# Substitutions in a minibinder against ClpB

The target is the ATP-dependent chaperone ClpB from Marinithermus hydrothermalis, possibly a single domain of it.

Target sequence: MMQGMQHLDQTLYYLGRTDKEGTLDLVYLQGPEGKLAVVFTTRAGSEKVRPLIPYEVGAGLVVYAAKDWRDKEVLFRLMWDQGARQYLVDLDPEAKGKVRVYTVEEALAYIESHKRNSSCL

Starting minibinder: SKENKFMERVLAKLNFLKAYIKKMPDQKRAIEAIMELADDFLSEEKKEKIKKKMEEAKNDPEKFREFVKEALREILKAMFIFPGEKNQ

Predicted complex (target, then binder):
């Protein structure tokens, strides 16, 4: 069992928008080793971050939900396809606690193992 | 954990600046936070523009508060990556 991936056991929320070609584009942060995707374990958490994004660059952002394992697989594969290799959970600019960066590859492995278990019921 | 510490420091500075706008407690600390974030995220051209605006505002508390709002806004625009704007 992969430690620290339990955020994947619940509905995840994320920010994105459709570009002019109809592709869903996710919001990323600049990190020292490349772009970081962002997911949230509550809708309220995602709404707390949305106002931090200046309108000039953040217009049209919508909160989406990934409820089942298929949704989560689509989300994390999209991150990979858009060049992200890492992500944050519950980004909170008001928190003073530790921040943990996760890898998209580990999340995909966790999702795959739980899709298998879910199918077996 | 280099990414962990980087993001922790960034969030701490953002949190401080948001609170600063409300109460304006420590101008020196606000300047330090802005310049450190600018160094992390802004081009040299934009950093020089921020320095110039800072010097114009530093002696007027209300002008300085507006400067902090503007600087934070520019930093936040640079922190977020959107398709079609910055790919590399």

Every structure and binding effect here is inferred by computation rather than measured.

## 1. F80Y/E85K

Binder F80, in the C-terminal loop, rests against target V27, L29 and I53, while binder E85 makes no lasting contact. All told, the F80Y/E85K variant is predicted to bind more weakly than the starting design, which remains the running best.

Y80 keeps the same neighbours, K85 stays free, and binder E3 loses its packing against target Q86. A hydroxyl may be unwelcome among these aliphatic side chains, though the charge reversal could also contribute.

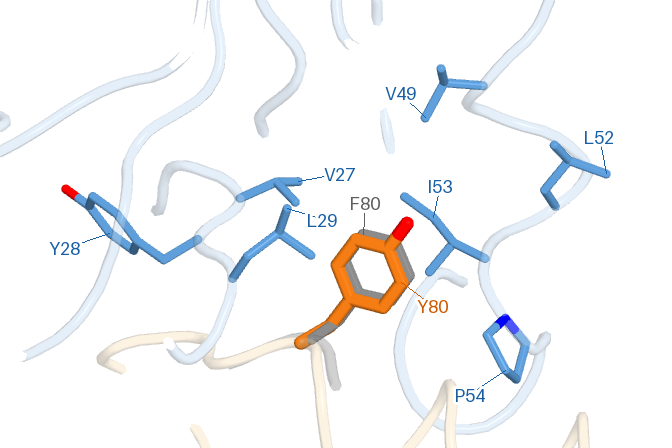
F80Y near target V27, L29 and I53, with the old side chain gray, the new one orange and target residues blue. Throughout, dashed lines are the polar contacts of just the one model drawn; the text counts only contacts that most of the models share.

## 2. K18R/K86R

Binder K18, on helix 1, grazes target L52, P93 and E94; binder K86 has no regular partner. The predicted affinity of K18R/K86R, set against the running best, comes out about even, and neither substitution is kept.

R18 settles against target L52 and R86 stays unengaged. Both exchanges preserve the charge, and the added packing apparently counts for little.

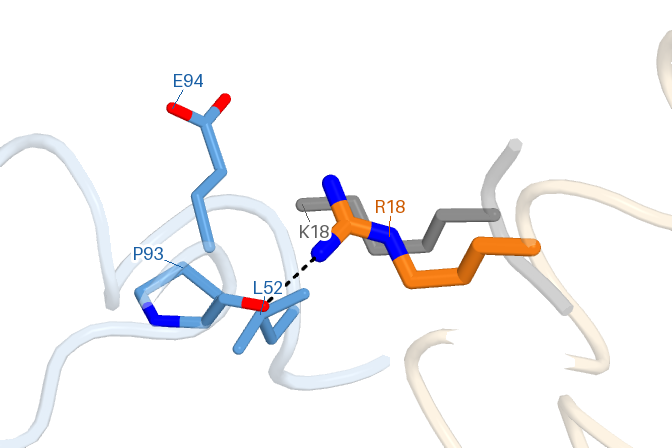
K18R beside target L52, P93 and E94.

## 3. N4A/I81V

Binder N4, on helix 1, hydrogen-bonds to the backbone of target V99 and V101 and touches V99 and R100. Binder I81 pairs its backbone with target Y28 and lies across Y28, L29, Q30 and K35. N4A/I81V is a predicted improvement and becomes the running best.

A4 retains only contact with target V99. V81 keeps the backbone bond and still touches target Y28 and K35. Binder E3 gains target L36, while binder M79 loses target L29. Thinner contacts do not readily explain a gain, although alanine may favor the helix more than asparagine does.

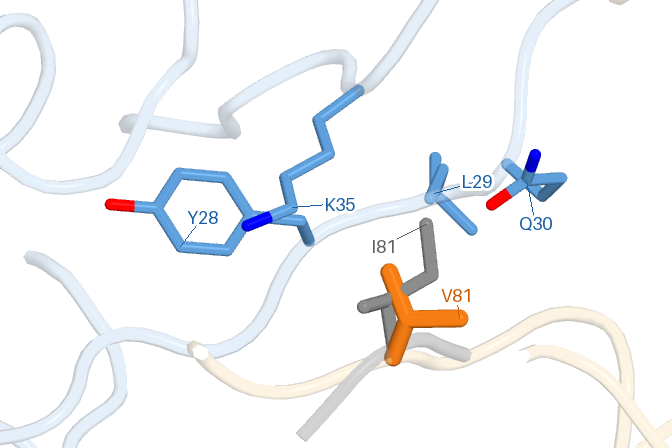
I81V among target Y28, L29, Q30 and K35.

## 4. E3V/N15A/K18R

All three positions lie on helix 1. Binder E3 touches target P32, E33, L36, Q86 and V101, with its negative charge close to that of E33. Binder N15 brushes target P93 and E94, and binder K18 brushes L52. The predicted call on E3V/N15A/K18R is enhanced binding, so this candidate becomes the running best.

V3 keeps those neighbours except Q86, and A15 meets target E94. R18 leans on target L52, hydrogen-bonds to the P93 backbone and forms a salt bridge with E94. Binder M7 picks up target L88. Relief of charge repulsion is a plausible cause, as is the arginine's new bonding. K18R came without a gain in candidate 2, so it may depend on its companions.

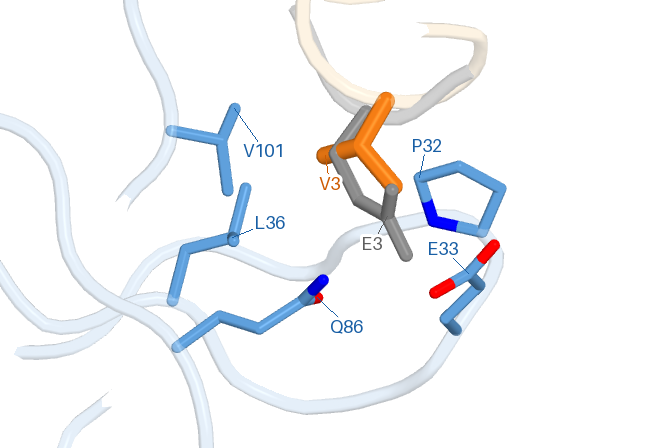
E3V with target P32, E33, L36, Q86 and V101.

## 5. A4S/V81I

Binder A4 touches target V99. Binder V81 bonds to the target Y28 backbone and, in this model, contacts Q30. Computation suggests essentially unchanged binding for A4S/V81I, and the running best stands.

S4 hydrogen-bonds to the target V99 backbone, and I81 again spans Y28, L29, Q30 and K35. Position 81 seems to accept either branched residue, which hints that N4A mattered more in candidate 3, without isolating it.

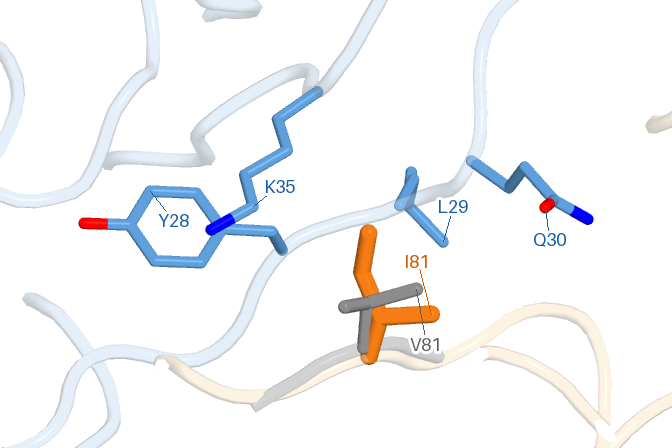
V81I against target Y28, L29, Q30 and K35.

## 6. E8F/A12V

On helix 1, binder E8 touches target V99 and hydrogen-bonds to its backbone, while binder A12 skims target A95. There is reason to expect that E8F/A12V makes binding neither stronger nor weaker, and it is set aside.

F8 trades the hydrogen bond for contact with target A95 and V99, and V12 still only skims A95. Binder M7 loses target V99, so the gains and losses may cancel.

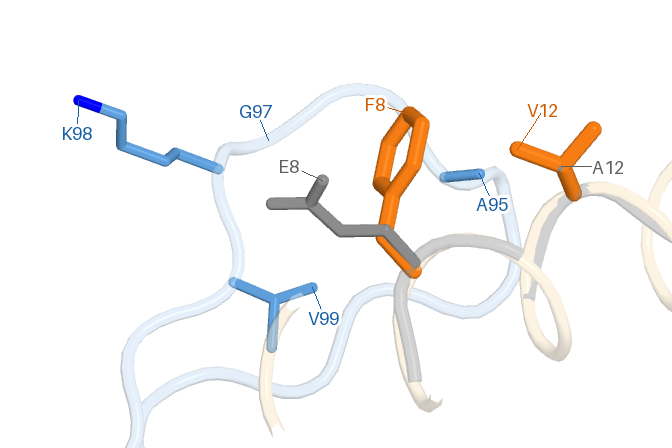
E8F and A12V near target A95, K98 and V99.

## 7. L11N/L76P

Binder L11, on helix 1, sits against target L91 and A95; binder L76, on helix 4, sits against target P54. Overall, the L11N/L76P variant is modelled as binding more weakly and is dropped.

N11 only grazes target D92, A95 and V99, while P76 still meets P54. Binder M7 loses target L88, binder R18 loses target L52, and binder R73 loses its salt bridge to target E56. Giving up a hydrophobic contact and putting proline into a helix are both credible causes.

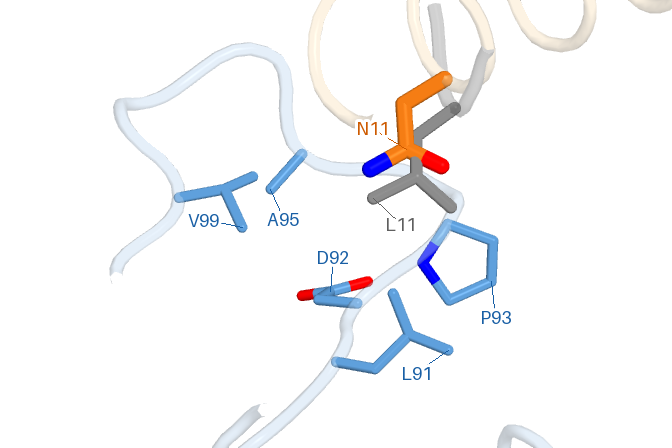
L11N near target L91, D92, A95 and V99.

## 8. K2H/V3T/E8W

Binder K2 brushes target E33, binder V3 nestles among target P32, E33, L36 and V101, and binder E8 bonds to the target V99 backbone. The computed affinity of K2H/V3T/E8W comes out level with the running best, which stays.

H2 touches target P32 and E33, T3 hydrogen-bonds to E33 and Q86, and W8 covers A95 and V99. Binder A4 gains target V101, but binder M7 loses V99 and binder E85 loses a salt bridge with target R17. Threonine's resemblance to valine in shape may explain why it is tolerated.

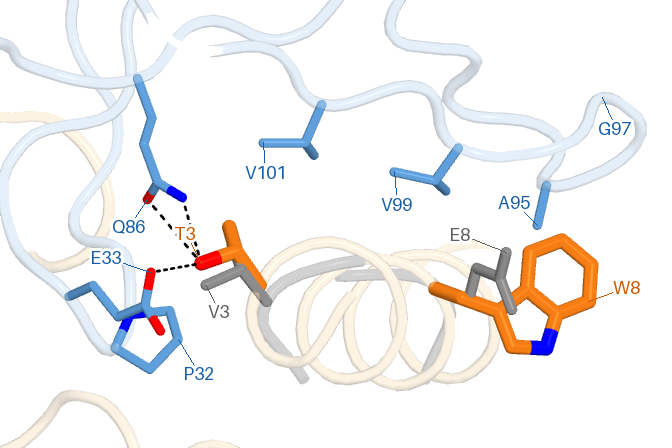
V3T and E8W with target P32, E33, Q86, A95 and V99.

## 9. K2A/E8F

Binder K2 lies at the fringe of target E33, and binder E8 holds its hydrogen bond to target V99. K2A/E8F registers no real predicted change from the running best and is not retained.

A2 has no stable contact. F8 again reaches target A95 and V99, and binder M7 again loses V99. An aromatic ring at position 8 appears to take over contact from M7, with no net benefit.

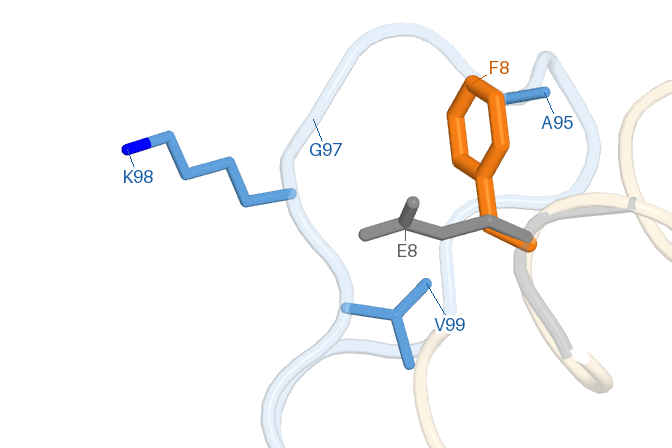
E8F beside target A95, K98 and V99.

## 10. F6H/M24G

Binder F6, on helix 1, lies against target P32. Binder M24 is in a loop with no persistent target contact. The prediction for F6H/M24G is enhanced binding, making it the new running best.

H6 still meets target P32, G24 stays off the interface, and binder M7 loses target L88. These contacts do not account for the gain. Glycine might let the binder's loop turn more easily.

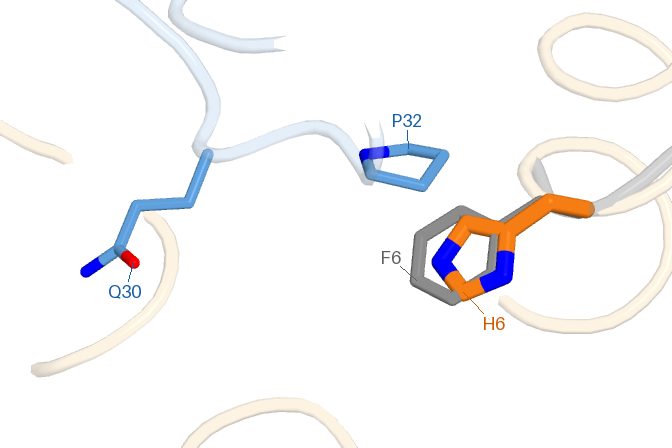
F6H next to target Q30 and P32.

## 11. E45K/M79I

Binder E45, on helix 3, does not engage the target. Binder M79, on helix 4, forms a backbone-to-backbone hydrogen bond with target Q30. Modelling E45K/M79I suggests unchanged binding, so neither is carried forward.

K45 stays unengaged, I79 preserves the bond, and binder R18 adds contact with target P93. A main-chain bond can plausibly survive this change of side chain.

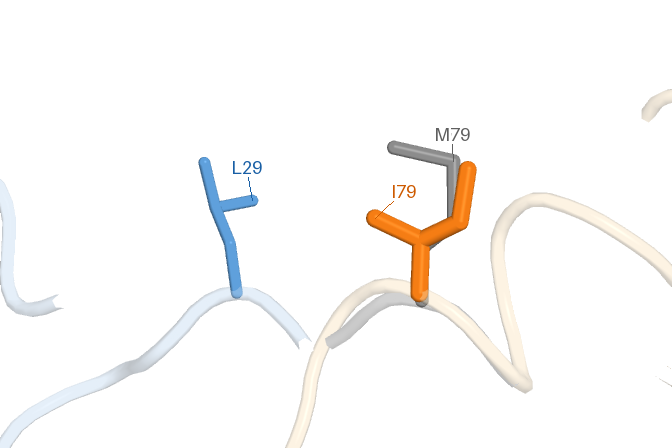
M79I near target L29.

## 12. G24L/K86P

Binder G24 and K86 both lie in loops, and neither touches the target consistently. G24L/K86P is expected to make binding far weaker and is discarded.

Neither new residue gains a contact, and binder A15 loses target E94, which hardly explains so large a drop. Losing glycine's flexibility or adding proline's rigidity may disturb the binder's shape. Both methionine and leucine at 24 occur in designs predicted to trail the glycine version, but K86P cannot be excluded.

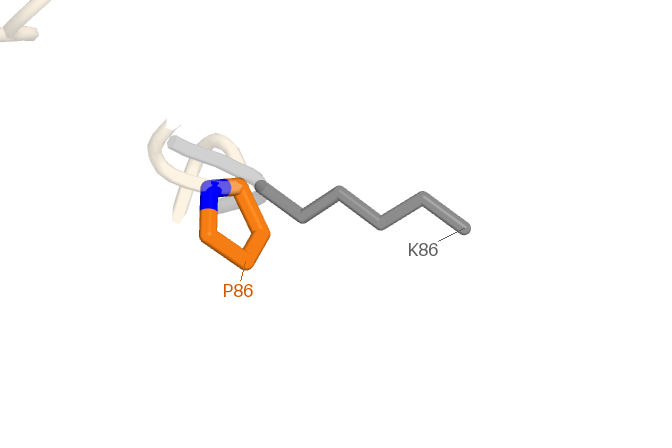
K86P, with no target residue close enough to be drawn.

## 13. H6F/S43K

Binder H6 rests on target P32, and binder S43 is a loop residue without a regular partner. Taken together, H6F/S43K is predicted to bind no differently, and the running best is kept.

F6 takes up the same contact and K43 makes none. Either ring seems to suit target P32, which points tentatively to M24G as the source of the gain in candidate 10.

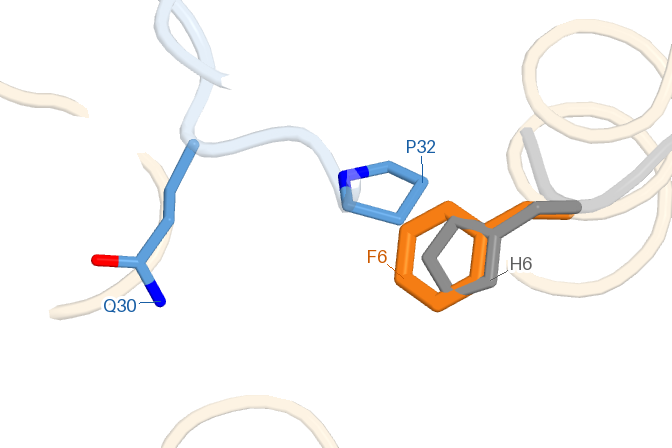
H6F next to target Q30 and P32.

## 14. I34T/E48Q/K49R

Binder I34, on helix 2, and binder E48 and K49, on helix 3, make no sustained contact with the target. The predicted affinity of I34T/E48Q/K49R comes out even, and the substitutions are left behind.

The new residues also stay off the interface, though binder M79 gains target L29. The binding surface seems largely indifferent to these changes.

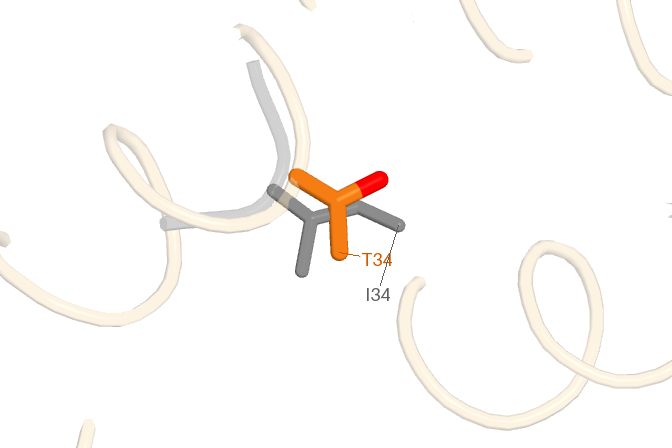
I34T, with no target residue near enough to show.

## 15. V3Q/L11Y

Binder V3 fits among target P32, E33, L36 and V101, and binder L11 contacts target L91. V3Q/L11Y is a large predicted regression from the running best and is rejected.

Q3 hydrogen-bonds to target Q86 and the G34 backbone, exchanging contact with P32 for G31. Y11 reaches target L91, P93 and V99. Further along helix 1, A15 loses target E94 and R18 loses target L52. The larger side chains may shift the helix, costing more than their new contacts return.

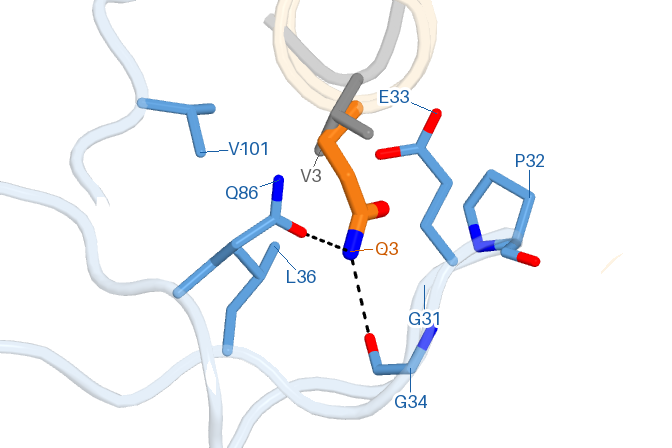
V3Q among target G31, E33, G34, L36, Q86 and V101.

## 16. L76V/K77H

On helix 4, binder L76 touches target P54, and binder K77 stretches across target P54, E56 and V57. The predicted call on L76V/K77H is reduced binding, so the running best holds.

V76 contacts target L52 instead, and H77 retains only P54. Binder M79 and F80 gain target L29 and V49 respectively, while binder A15 and R18 lose target E94 and L52. Histidine lacks lysine's reach and dependable positive charge near E56, and valine is less suited to a helix; either could matter.

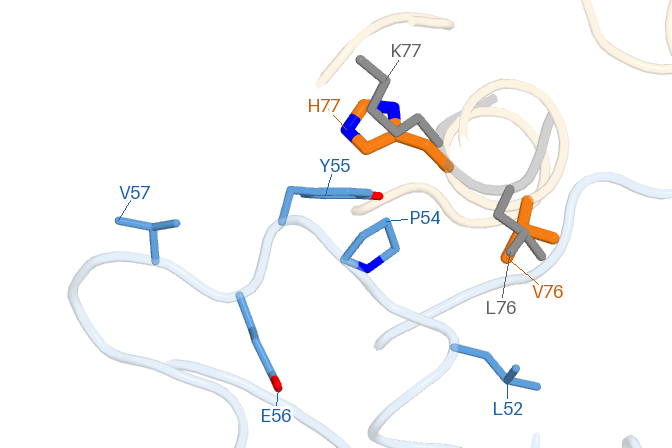
L76V and K77H with target L52, P54, E56 and V57.

## 17. S1M/L76F/G84Y

Binder S1 skims target V101, binder L76 meets target P54, and binder G84, in the C-terminal loop, skims target K35. Computation suggests poorer binding for S1M/L76F/G84Y, and it goes no further.

M1 has no lasting contact, F76 stays on target P54, and Y84 touches target D25 and hydrogen-bonds to D19. Binder A4 loses target V99. The contacts give no clear cause. Every replacement of L76 accompanies a predicted loss, though always alongside other substitutions.

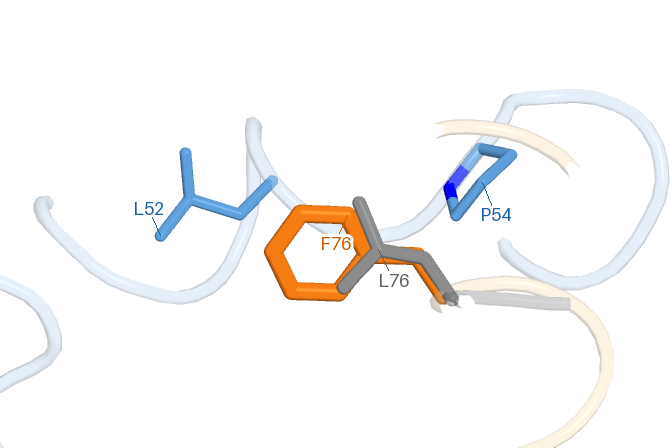
L76F beside target L52 and P54.

## 18. P25K/M79I

Binder P25 is a loop residue that does not engage the target, and binder M79 bonds to the target Q30 backbone. There is reason to expect about the same binding from P25K/M79I, so the running best is unchanged.

K25 finds no partner and I79 keeps the backbone bond. As in candidate 11, isoleucine appears to be an adequate stand-in for methionine.

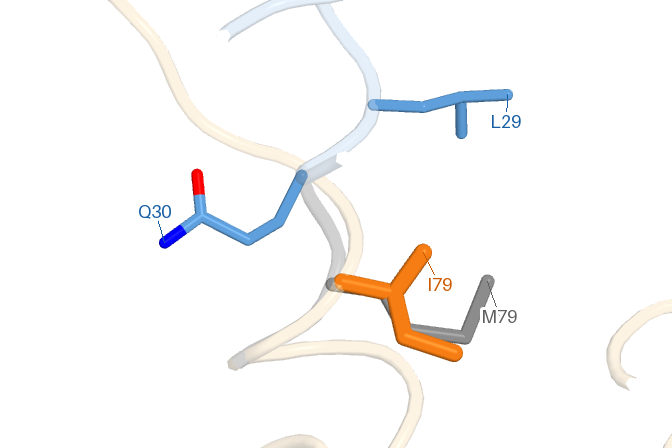
M79I with target L29 and Q30.

## The best design

Candidate 10 is the best overall and is predicted to bind far better than the start. It carries E3V/N4A/F6H/N15A/K18R/M24G/I81V, and its interface is modelled with confidence.

Final sequence: SKVAKHMERVLAKLAFLRAYIKKGPDQKRAIEAIMELADDFLSEEKKEKIKKKMEEAKNDPEKFREFVKEALREILKAMFVFPGEKNQ

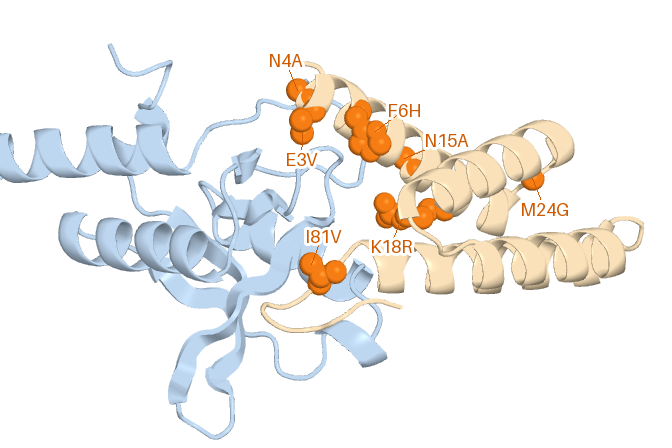
The whole final complex, with the target pale blue, the binder pale orange and side chains that differ from the start as orange spheres.

## What the predictions favor for this target

Along helix 1, the predictions favor compact, uncharged residues at binder position 3, near target E33 and L36, and small ones at 4 and 15, facing target V99 and E94. They favor leucine at 11 against target L91, with M7 against target L36. R18 reaches target L52 and the P93 backbone, though its salt bridge is absent from the final model. Either tested ring serves at 6, and aromatics at 8 bring no net gain.

On helix 4, binder R73, L76 and K77 gather around target P54, and the lysine extends to E56 and V57. Binder residues 79 and 81 form backbone bonds with target Q30 and Y28, and each tolerates the hydrophobic alternative tried. Binder F80 covers target V27, L29 and I53, and binder F82 lies against target R17, L26, V27, V57 and L61. Away from the interface, glycine at binder position 24 appears helpful.

The predictions disfavor candidates that enlarge binder positions 3 and 11 together, make 11 polar, replace L76 or K77, put tyrosine at 80, or combine leucine at 24 with proline at 86. All these changes came in groups, so individual blame is uncertain. Extra hydrogen bonds alone are no reason to expect tighter binding here.